Mutational analysis of a minibinder against Gluconacetobacter gluconokinase

The target, gluconokinase from Gluconacetobacter, had the sequence: MSAPETERHAPLPVAEGIPPHVIVLMGVSGSGKTSVAEGLHNLLGWPYQEGDNLHPQANVDKMAAGIPLTDEDRLPWLALCHAWIVERLADGGGGILTCSALKHAYRDILRQGAGRVTFIYLDVPKSLLETRLARRQGHYMPPTLLPSQLAALEVPTPDEHALTVECEGPPAEVIARVLTEIRYHLDRRPFS

The starting 64-residue binder had the sequence: MTEEEFLKFLEEELREKGLTFIRGLFVMDKLVVKYSKENGLSDKERLELTKKSFKVFEKVMKEQ

The predicted pose of the binder on its target:
């Protein structure tokens, strides 16, 4: 009756050793969060949510007016991201969320009710960033985005159990490393 | 099995199954994790094996 299920990216069974849960991809702008999220969405078949799209209208209006968001402005946004995570987990499925989540407190908010959330920190090596900034200075990079995010970044501490993946090499290789780290660590720390 | 033997085995598994990109990544991922656990690889060793395994994967996919 239907088209052959193997003609497209027919999903491998999700139970092939990766139990459904929510993956939060964190890191600075340009770390590859979107490309990795799209790759994981294609590989796992799990719903994908770009966290920036969950900003309440008040934040959207503020950003459109060129007004920086405060930590207080971010709380409702982080609550909406957390609600999305809870909804995915309640369905018994998985989910993939991008969210810079640069501060420990933001990650705590996203993690409330924890147990089935894995943070993946997409780490851009400082030497690579410095090389890019120094090397082709005729190539203009917007001057304030990356340095201000790096200054705001609170690198995950060991007790957060985030999985750090260095973002070097082609996107497909980064995605492969992310997938391998997820499987390896879930095999060692299965969800209860 | 040695790392060299593992990479050769991985290559043969990927060719034999005639896999799509997605399915091939899952095969590679499962085998790397299995080898890593059986041989007690450190985090650094596992990262390096993943990089080498991905090169094998790319070679096979390019030829197909």
């Amino acid at each position: 009756m239907s088209a052959p299920e193997t003609e497209r990216h027919a999903p491998l069974p999700v139970a092939e050793g990766i139990p459904p849960h929510v993956i939060v991809l964190m890191g600075v702008s340009g770390s590859g969060k979107t490309s990795v999220a799209e790759g994981l969405h294609n590989l796992l078949g799990w719903p994908y949510q770009e966290g920036d799209n969950l900003h309440p209208q008040a934040n959207v209006d503020k950003m459109a007016a060129g007004i920086p968001l405060t930590d207080e402005d971010r709380l409702p946004w982080l609550a909406l991201c957390h609600a999305w995570i809870v909804e995915r987990l309640a369905d018994g499925g998985g989910g993939i969320l991008t969210c810079s989540a640069l501060k420990h407190a933001y990650r705590d908010i996203l993690r409330q009710g924890a147990g089935r959330v894995t943070f993946i920190y997409l780490d851009v090596p400082k030497s690579l960033l410095e090389t890019r900034l120094a090397r082709r200075q005729g190539h203009y990079m917007p001057p304030t985005l990356l340095p201000s995010q790096l200054a705001a970044l609170e690198v995950p501490t060991p007790d957060e159990h985030a999985l750090t993946v260095e973002c070097e090499g082609p996107p497909a290789e980064v995605i492969a490393r992310v997938l391998t780290e997820i499987r390896y660590h879930l095999d060692r720390r299965p969800f209860s | 099995m040695t790392e060299e033997e593992f990479l050769k085995f991985l290559e043969e598994e990927l060719r034999e199954k005639g896999l799509t990109f997605i399915r091939g990544l899952f095969v590679m991922d499962k085998l790397v994790v299995k080898y890593s656990k059986e041989n007690g690889l450190s985090d650094k060793e596992r990262l390096e094996l993943t990089k080498k395994s991905f090169k094998v994967f790319e070679k096979v996919m390019k030829e197909q």

The site centred on a target helix running through Ala172 to Asp187, which presented both nonpolar and charged side chains, together with nearby Leu43. Binder helix 2 lay against target Leu43, Leu179, Arg183 and Tyr184, while helix 3 met the stretch from Ala172 to Tyr184. All structures, and all gains, losses and neutral effects, were computed rather than measured. Each trial mutated the best design so far, termed the template, and was judged against it.

Trial 1. The mutations p.Arg23Tyr and p.Lys37Tyr were made together in helix 2. Arg23 had grazed target Leu12, while Lys37 had rested against target Tyr184 and formed a salt bridge with Asp187. In predicted binding, the variant was impaired, and the starting design remained the template. No reliable pose was obtained. Tyrosine cannot sustain the salt bridge, which may have mattered, but the two effects could not be separated.

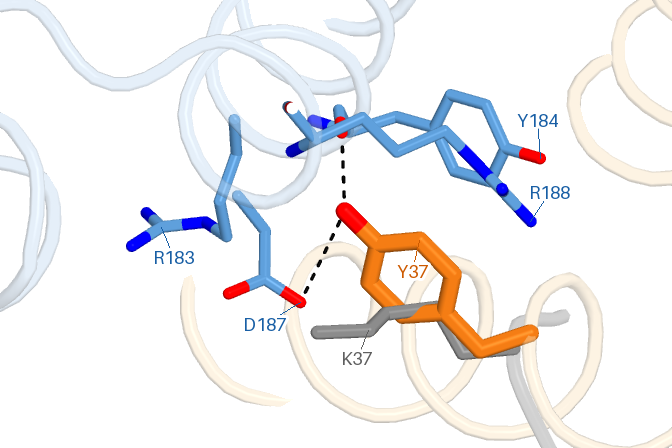
Close-up of p.Lys37Tyr near target Arg183, Tyr184 and Asp187, with the old side chain gray, the new one orange and target residues blue. Each close-up shows one of several predicted models, with close polar atoms joined by dashes; the discussion ignores those that don't recur across predictions.

Trial 2. The mutation p.Arg23Glu reversed the charge of the side chain that brushed target Leu12. It left the design a much weaker predicted binder, with no dependable placement on the target. So marginal a contact did not explain the loss.

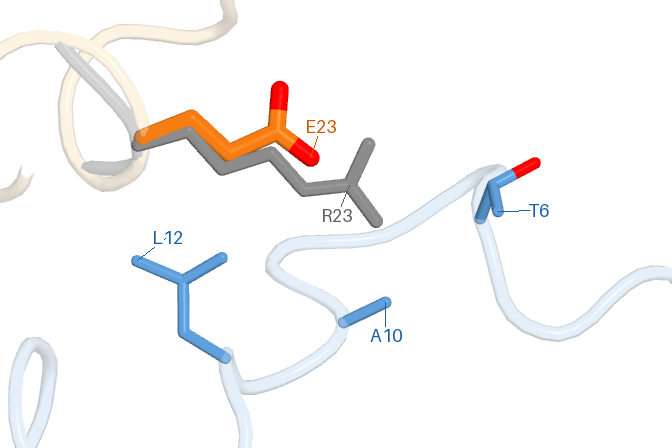
The p.Arg23Glu variant on the template's pose, near target Thr6, Ala10 and Leu12.

Trial 3. The mutation p.Ile22Thr altered a helix 2 residue that lay against target Leu43. Introducing it greatly raised the predicted affinity, and the variant became the template. Thr22 still touched Leu43. Threonine keeps the branched shape of isoleucine while being smaller and more polar, which may have suited this edge of the interface, although the contact itself showed no clear cause for the gain.

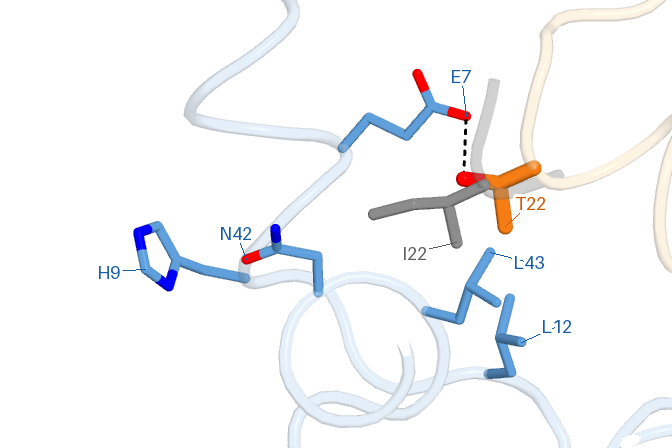
Close-up of p.Ile22Thr with target Leu12, Asn42 and Leu43.

Trial 4. The mutation p.Lys51Gly removed a helix 3 side chain whose positive charge sat near that of target Arg177. The computed effect on binding was a large reduction, and the pose became uncertain. Any relief of repulsion was apparently outweighed, perhaps by the loss of a side chain that supported the helix.

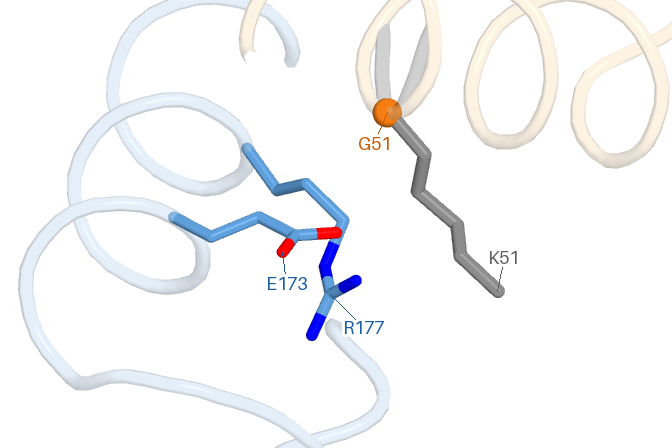
The p.Lys51Gly variant on the template's pose, near target Glu173 and Arg177.

Trial 5. The mutation p.Leu31Tyr enlarged a helix 2 residue that had no persistent contact with the target. Predicted binding was severely impaired, and the complex could not be modelled with confidence. Any effect was presumably indirect, since there was no stable contact to lose.

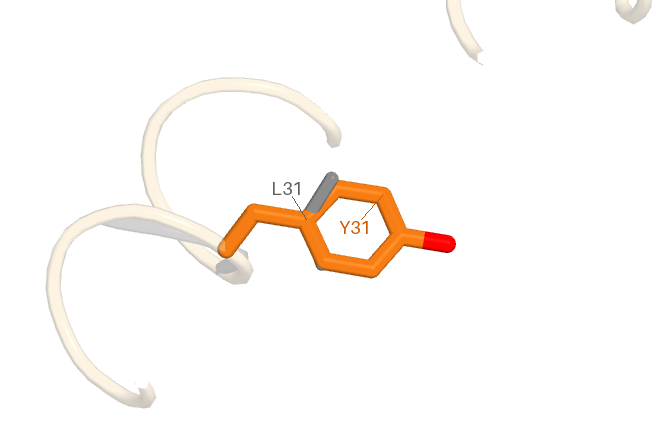
The p.Leu31Tyr variant on the template's pose, with no target residue close enough to draw.

Trial 6. The mutation p.Phe26Trp enlarged the helix 2 ring that nestled among target Leu12, Leu44 and Leu179. It made the design a far weaker binder in the prediction, without a trustworthy pose. This leucine patch probably fitted phenylalanine more closely than it could the bulkier indole.

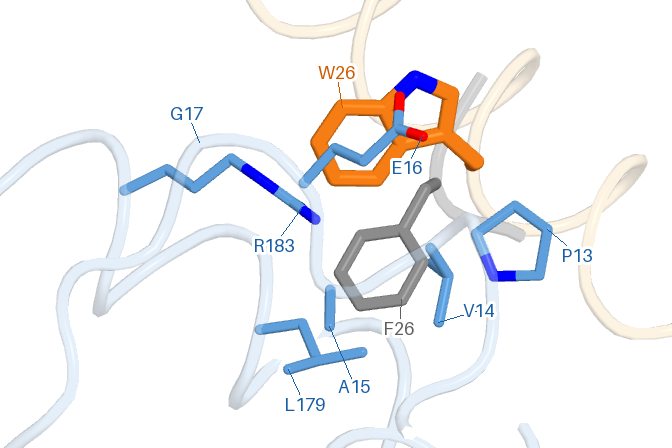
Close-up of p.Phe26Trp with target Pro13 to Gly17, Leu179 and Arg183.

Trial 7. The mutations p.Lys17Arg and p.Asp29Ser were combined. Lys17, in helix 1, had no regular target partner, whereas Asp29, in helix 2, touched target Leu179, hydrogen-bonded to Thr180 and formed a salt bridge with Arg183. Introducing the pair sharply lowered the expected affinity, and no pose was well supported. Loss of the carboxylate was a plausible cause, but neither mutation was tested alone.

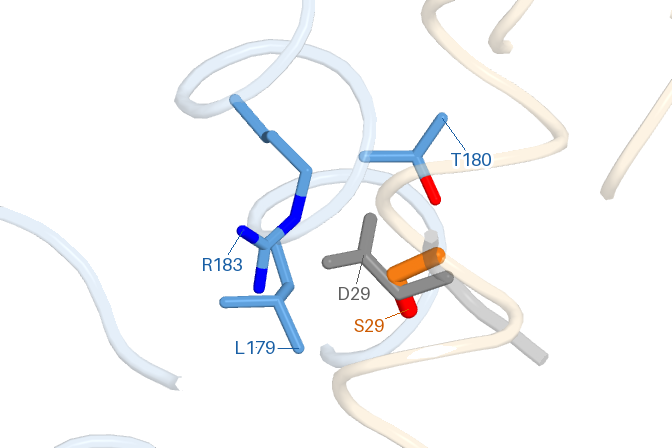
The p.Asp29Ser mutation on the template's pose, near target Leu179, Thr180 and Arg183.

Trial 8. The mutation p.Lys34Asp reversed a charge in helix 2, at a position lacking lasting contact with the target. Its modelled effect on binding was a steep reduction, with the binder's position left in doubt. Interface contacts offered no explanation, though aspartate's poor helix propensity may have contributed.

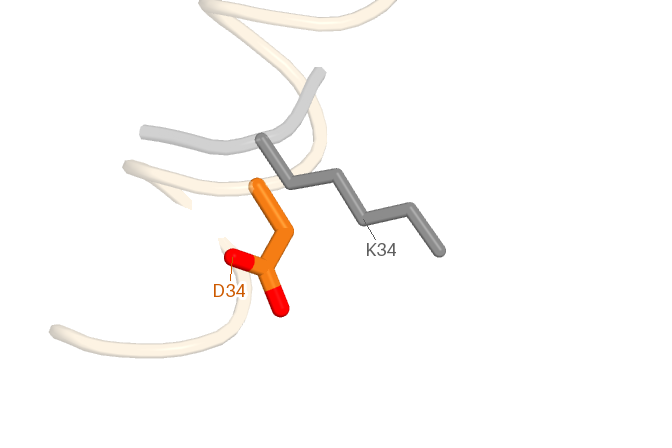
Close-up of p.Lys34Asp, with no target residue close enough to draw.

Trial 9. The mutation p.Arg23Tyr was now made alone, at a residue that only skimmed target Glu7, Leu12 and Pro13. In predicted binding, the variant was badly impaired, and it lacked a reliable pose. The tyrosine might therefore have contributed to the loss in trial 1, although the template had since changed.

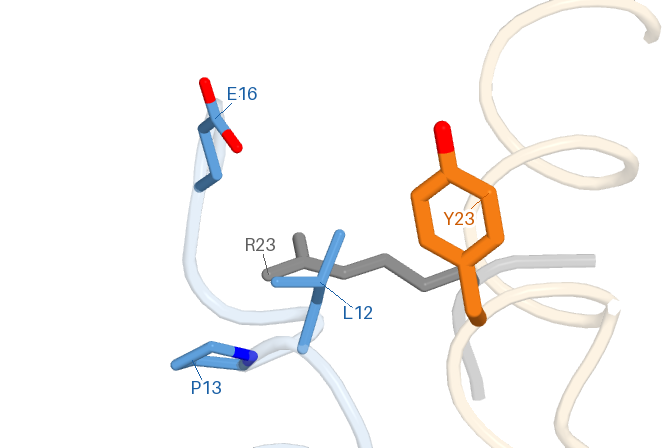
Close-up of p.Arg23Tyr with target Leu12, Pro13 and Glu16.

Trial 10. The mutation p.Phe21Pro replaced a helix 2 residue that did not consistently reach the target. It left a much weaker predicted binder that could not be placed with certainty. Proline lacks the backbone amide hydrogen used in helical bonding, so it may have distorted the helix beside Thr22.

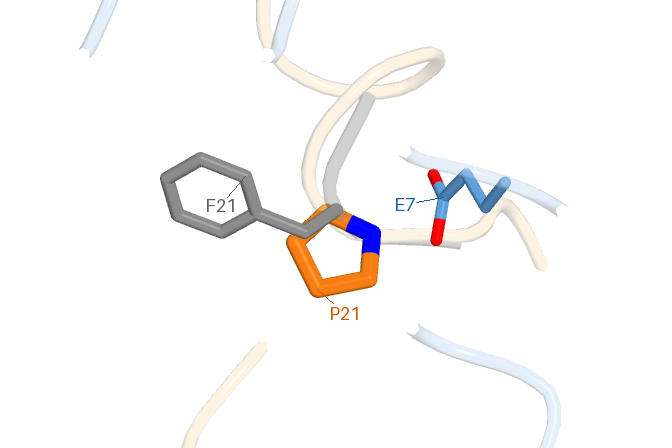
The p.Phe21Pro variant on the template's pose, near target Glu7.

Trial 11. The mutation p.Arg46Leu replaced a helix 3 residue that formed a salt bridge with target Glu181 and lay against Tyr184. Introducing it lowered the computed affinity substantially, and no convincing pose emerged. Leucine offered nonpolar surface but no partner for the glutamate, suggesting that the positive charge mattered.

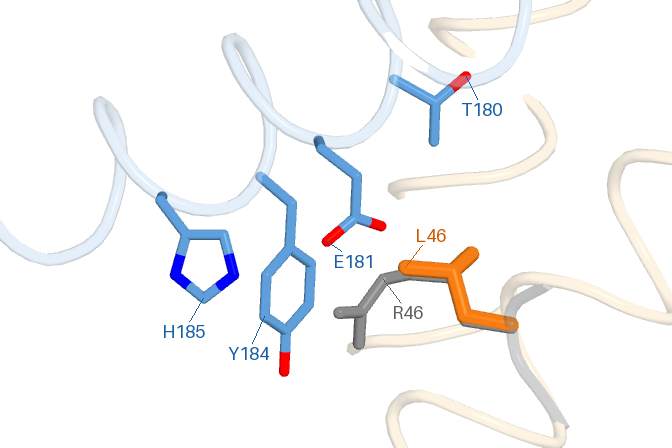
The p.Arg46Leu variant on the template's pose, near target Glu181, Tyr184 and His185.

Trial 12. The mutation p.Lys51Val put a branched, nonpolar side chain in place of the lysine near target Arg177. The predicted effect on binding was a large reduction, with an unresolved pose. Valine and glycine both form helices less readily than lysine, which could account for both results at this position.

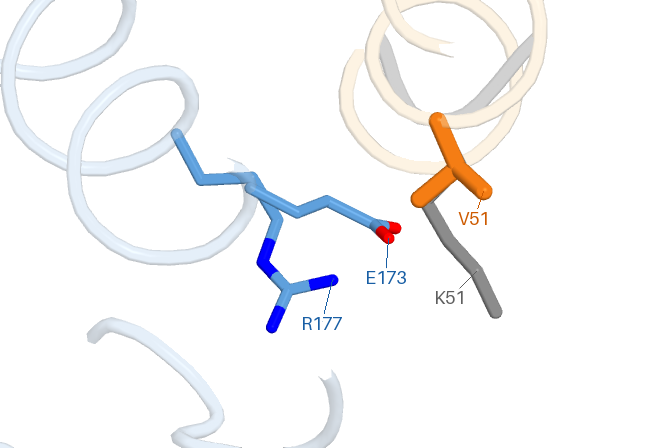
The p.Lys51Val variant on the template's pose, near target Glu173 and Arg177.

Trial 13. The mutations p.Phe26Lys and p.Asp29Leu changed both the ring on the target's leucine patch and the carboxylate paired with target Thr180 and Arg183. Modelled binding was severely impaired, and no pose could be trusted. The pair put a charge against a nonpolar surface and a nonpolar group against polar partners, and either mismatch could have been responsible.

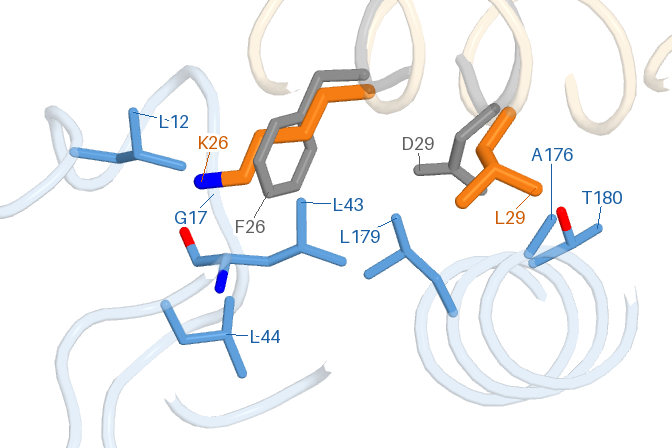
The p.Phe26Lys and p.Asp29Leu variant on the template's pose, near target Leu43, Leu44, Leu179 and Thr180.

Trial 14. The mutation p.Arg23Phe placed a nonpolar ring where arginine had lightly touched target Glu7, Leu12 and Pro13. The design was predicted to be a far weaker binder, with no secure pose. Glutamate, tyrosine and phenylalanine all lacked arginine's positive charge, which may have mattered beside this acidic target segment, but the faint contacts did not establish that.

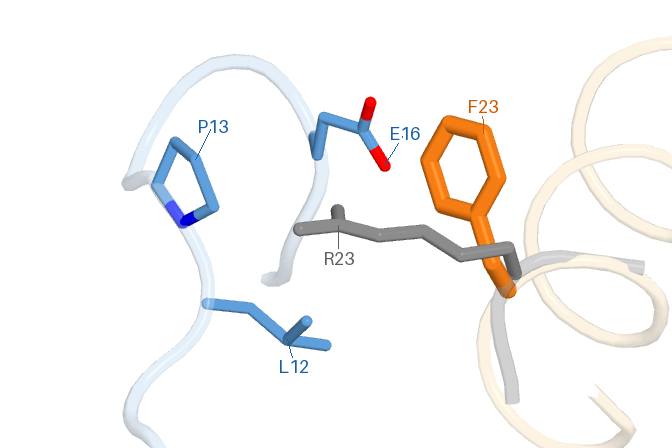
The p.Arg23Phe variant on the template's pose, near target Leu12, Pro13 and Glu16.

Trial 15. The mutations p.Leu31Tyr and p.Leu47Gln were combined. Leu31 had no stable target contact, and Leu47, in helix 3, had leaned on target Arg177. Introducing the pair greatly raised the predicted affinity, and both were carried into the new template. Tyr31 remained clear of the target, while Gln47 lay against Arg177 and Glu181 and hydrogen-bonded to the backbone of the strand residues Thr164 and Glu166. Binder Val32 took over from Val33 in touching target Thr180, binder Thr50 reached target Ala176, and binder Asp43 came near the like charge of target Glu181. Because p.Leu31Tyr alone had fared poorly, the gain probably depended on glutamine, whose amide can satisfy backbone groups that leucine cannot. Whether Tyr31 helped in this setting was unresolved.

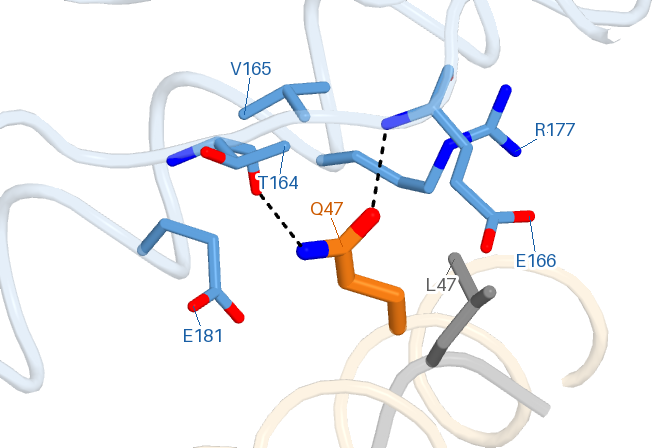
Close-up of p.Leu47Gln with target Thr164, Glu166, Arg177 and Glu181.

Trial 16. The mutation p.Arg46Glu reversed the charge of a residue that now touched target Thr180 and Tyr184, formed a salt bridge with Glu181 and hydrogen-bonded to His185. The computed effect on binding was a large reduction, and the pose was no longer dependable. Glutamate would be expected to repel Glu181, and, as with leucine, the salt bridge was forfeited.

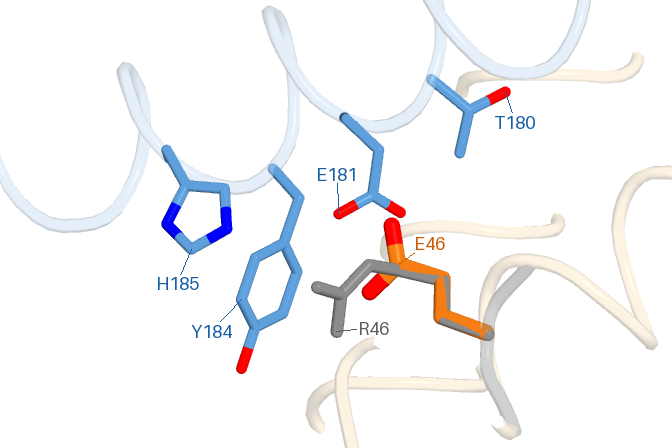
The p.Arg46Glu variant on the template's pose, near target Glu181, Tyr184 and His185.

Trial 17. The mutations p.Lys30Arg and p.Lys55Asn were made together. Lys30, in helix 2, had grazed target Ala15 and Arg183, and Lys55, in helix 3, had formed a salt bridge with target Glu173. Predicted binding was essentially unchanged, and the template was retained. Arg30 lay against target Glu16 and Arg183, close to the latter's positive charge, while Asn55 only brushed Glu173. Binder Arg23 also gained contact with target Leu12 and a hydrogen bond to the Ala10 backbone. These gains and losses may have cancelled, or each may have been minor.

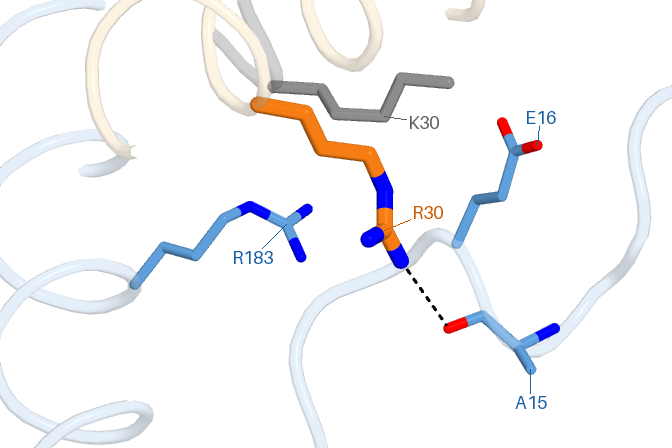
Close-up of p.Lys30Arg with target Ala15, Glu16 and Arg183.

Trial 18. The mutation p.Gln47Lys replaced the amide that bonded to the backbone of target Thr164 and Glu166 and touched Arg177 and Glu181. It left the design a weaker predicted binder and was not kept. The pose shifted, and Lys47 retained the Thr164 hydrogen bond and Glu181 contact but lost Glu166 and Arg177. Binder Thr50 left target Ala176, and binder Asp43 moved away from target Glu181. Lysine donates hydrogen bonds but cannot accept them, which probably made it a poorer partner for the strand.

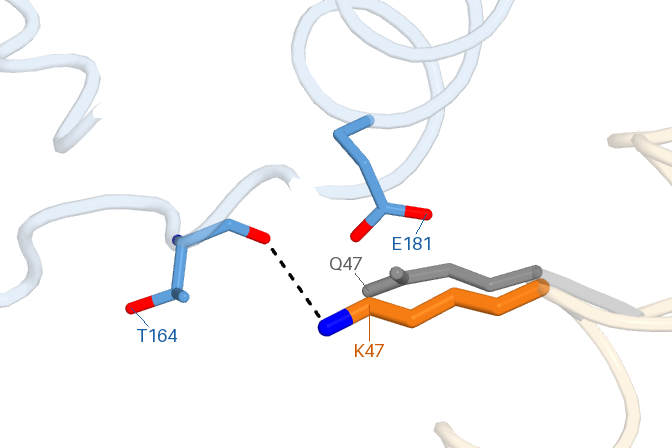
Close-up of p.Gln47Lys with target Thr164 and Glu181, the old binder overlaid on the new pose.

The best design came from trial 15 and carried p.Ile22Thr, p.Leu31Tyr and p.Leu47Gln. It was predicted to bind far better than the starting design, with a confidently modelled interface.

Its sequence was: MTEEEFLKFLEEELREKGLTFTRGLFVMDKYVVKYSKENGLSDKERQELTKKSFKVFEKVMKEQ

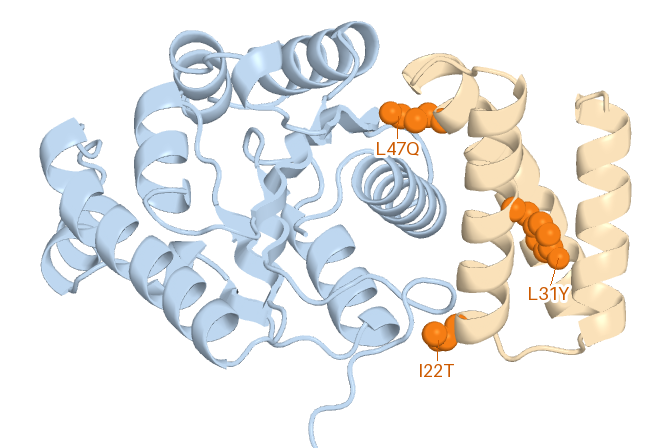
The final complex, with the target pale blue, the binder pale orange and the side chains changed from the start as orange spheres.

On binder helix 2, the predictions favored threonine over isoleucine at position 22, beside target Leu43, and phenylalanine at 26, against target Leu43, Leu44 and Leu179. Binder Asp29 and Lys37 paired with target Arg183 and Asp187, although both were only mutated in combination. On helix 3, the predictions favored arginine at 46, opposite target Glu181, and a neutral amide at 47, reaching the backbone of target Thr164 and Glu166. Binder Leu25, Val32, Val33, Ser36, Thr50 and Phe54 supplied further packing but were not tested.

The predictions disfavored a larger ring at binder position 26, loss of the positive charge at 46, lysine at 47, and acidic or aromatic replacements for Arg23. They also argued against helix-weakening residues such as Pro21, Asp34, Gly51 and Val51, even where the original side chain had no steady target contact or faced a like charge.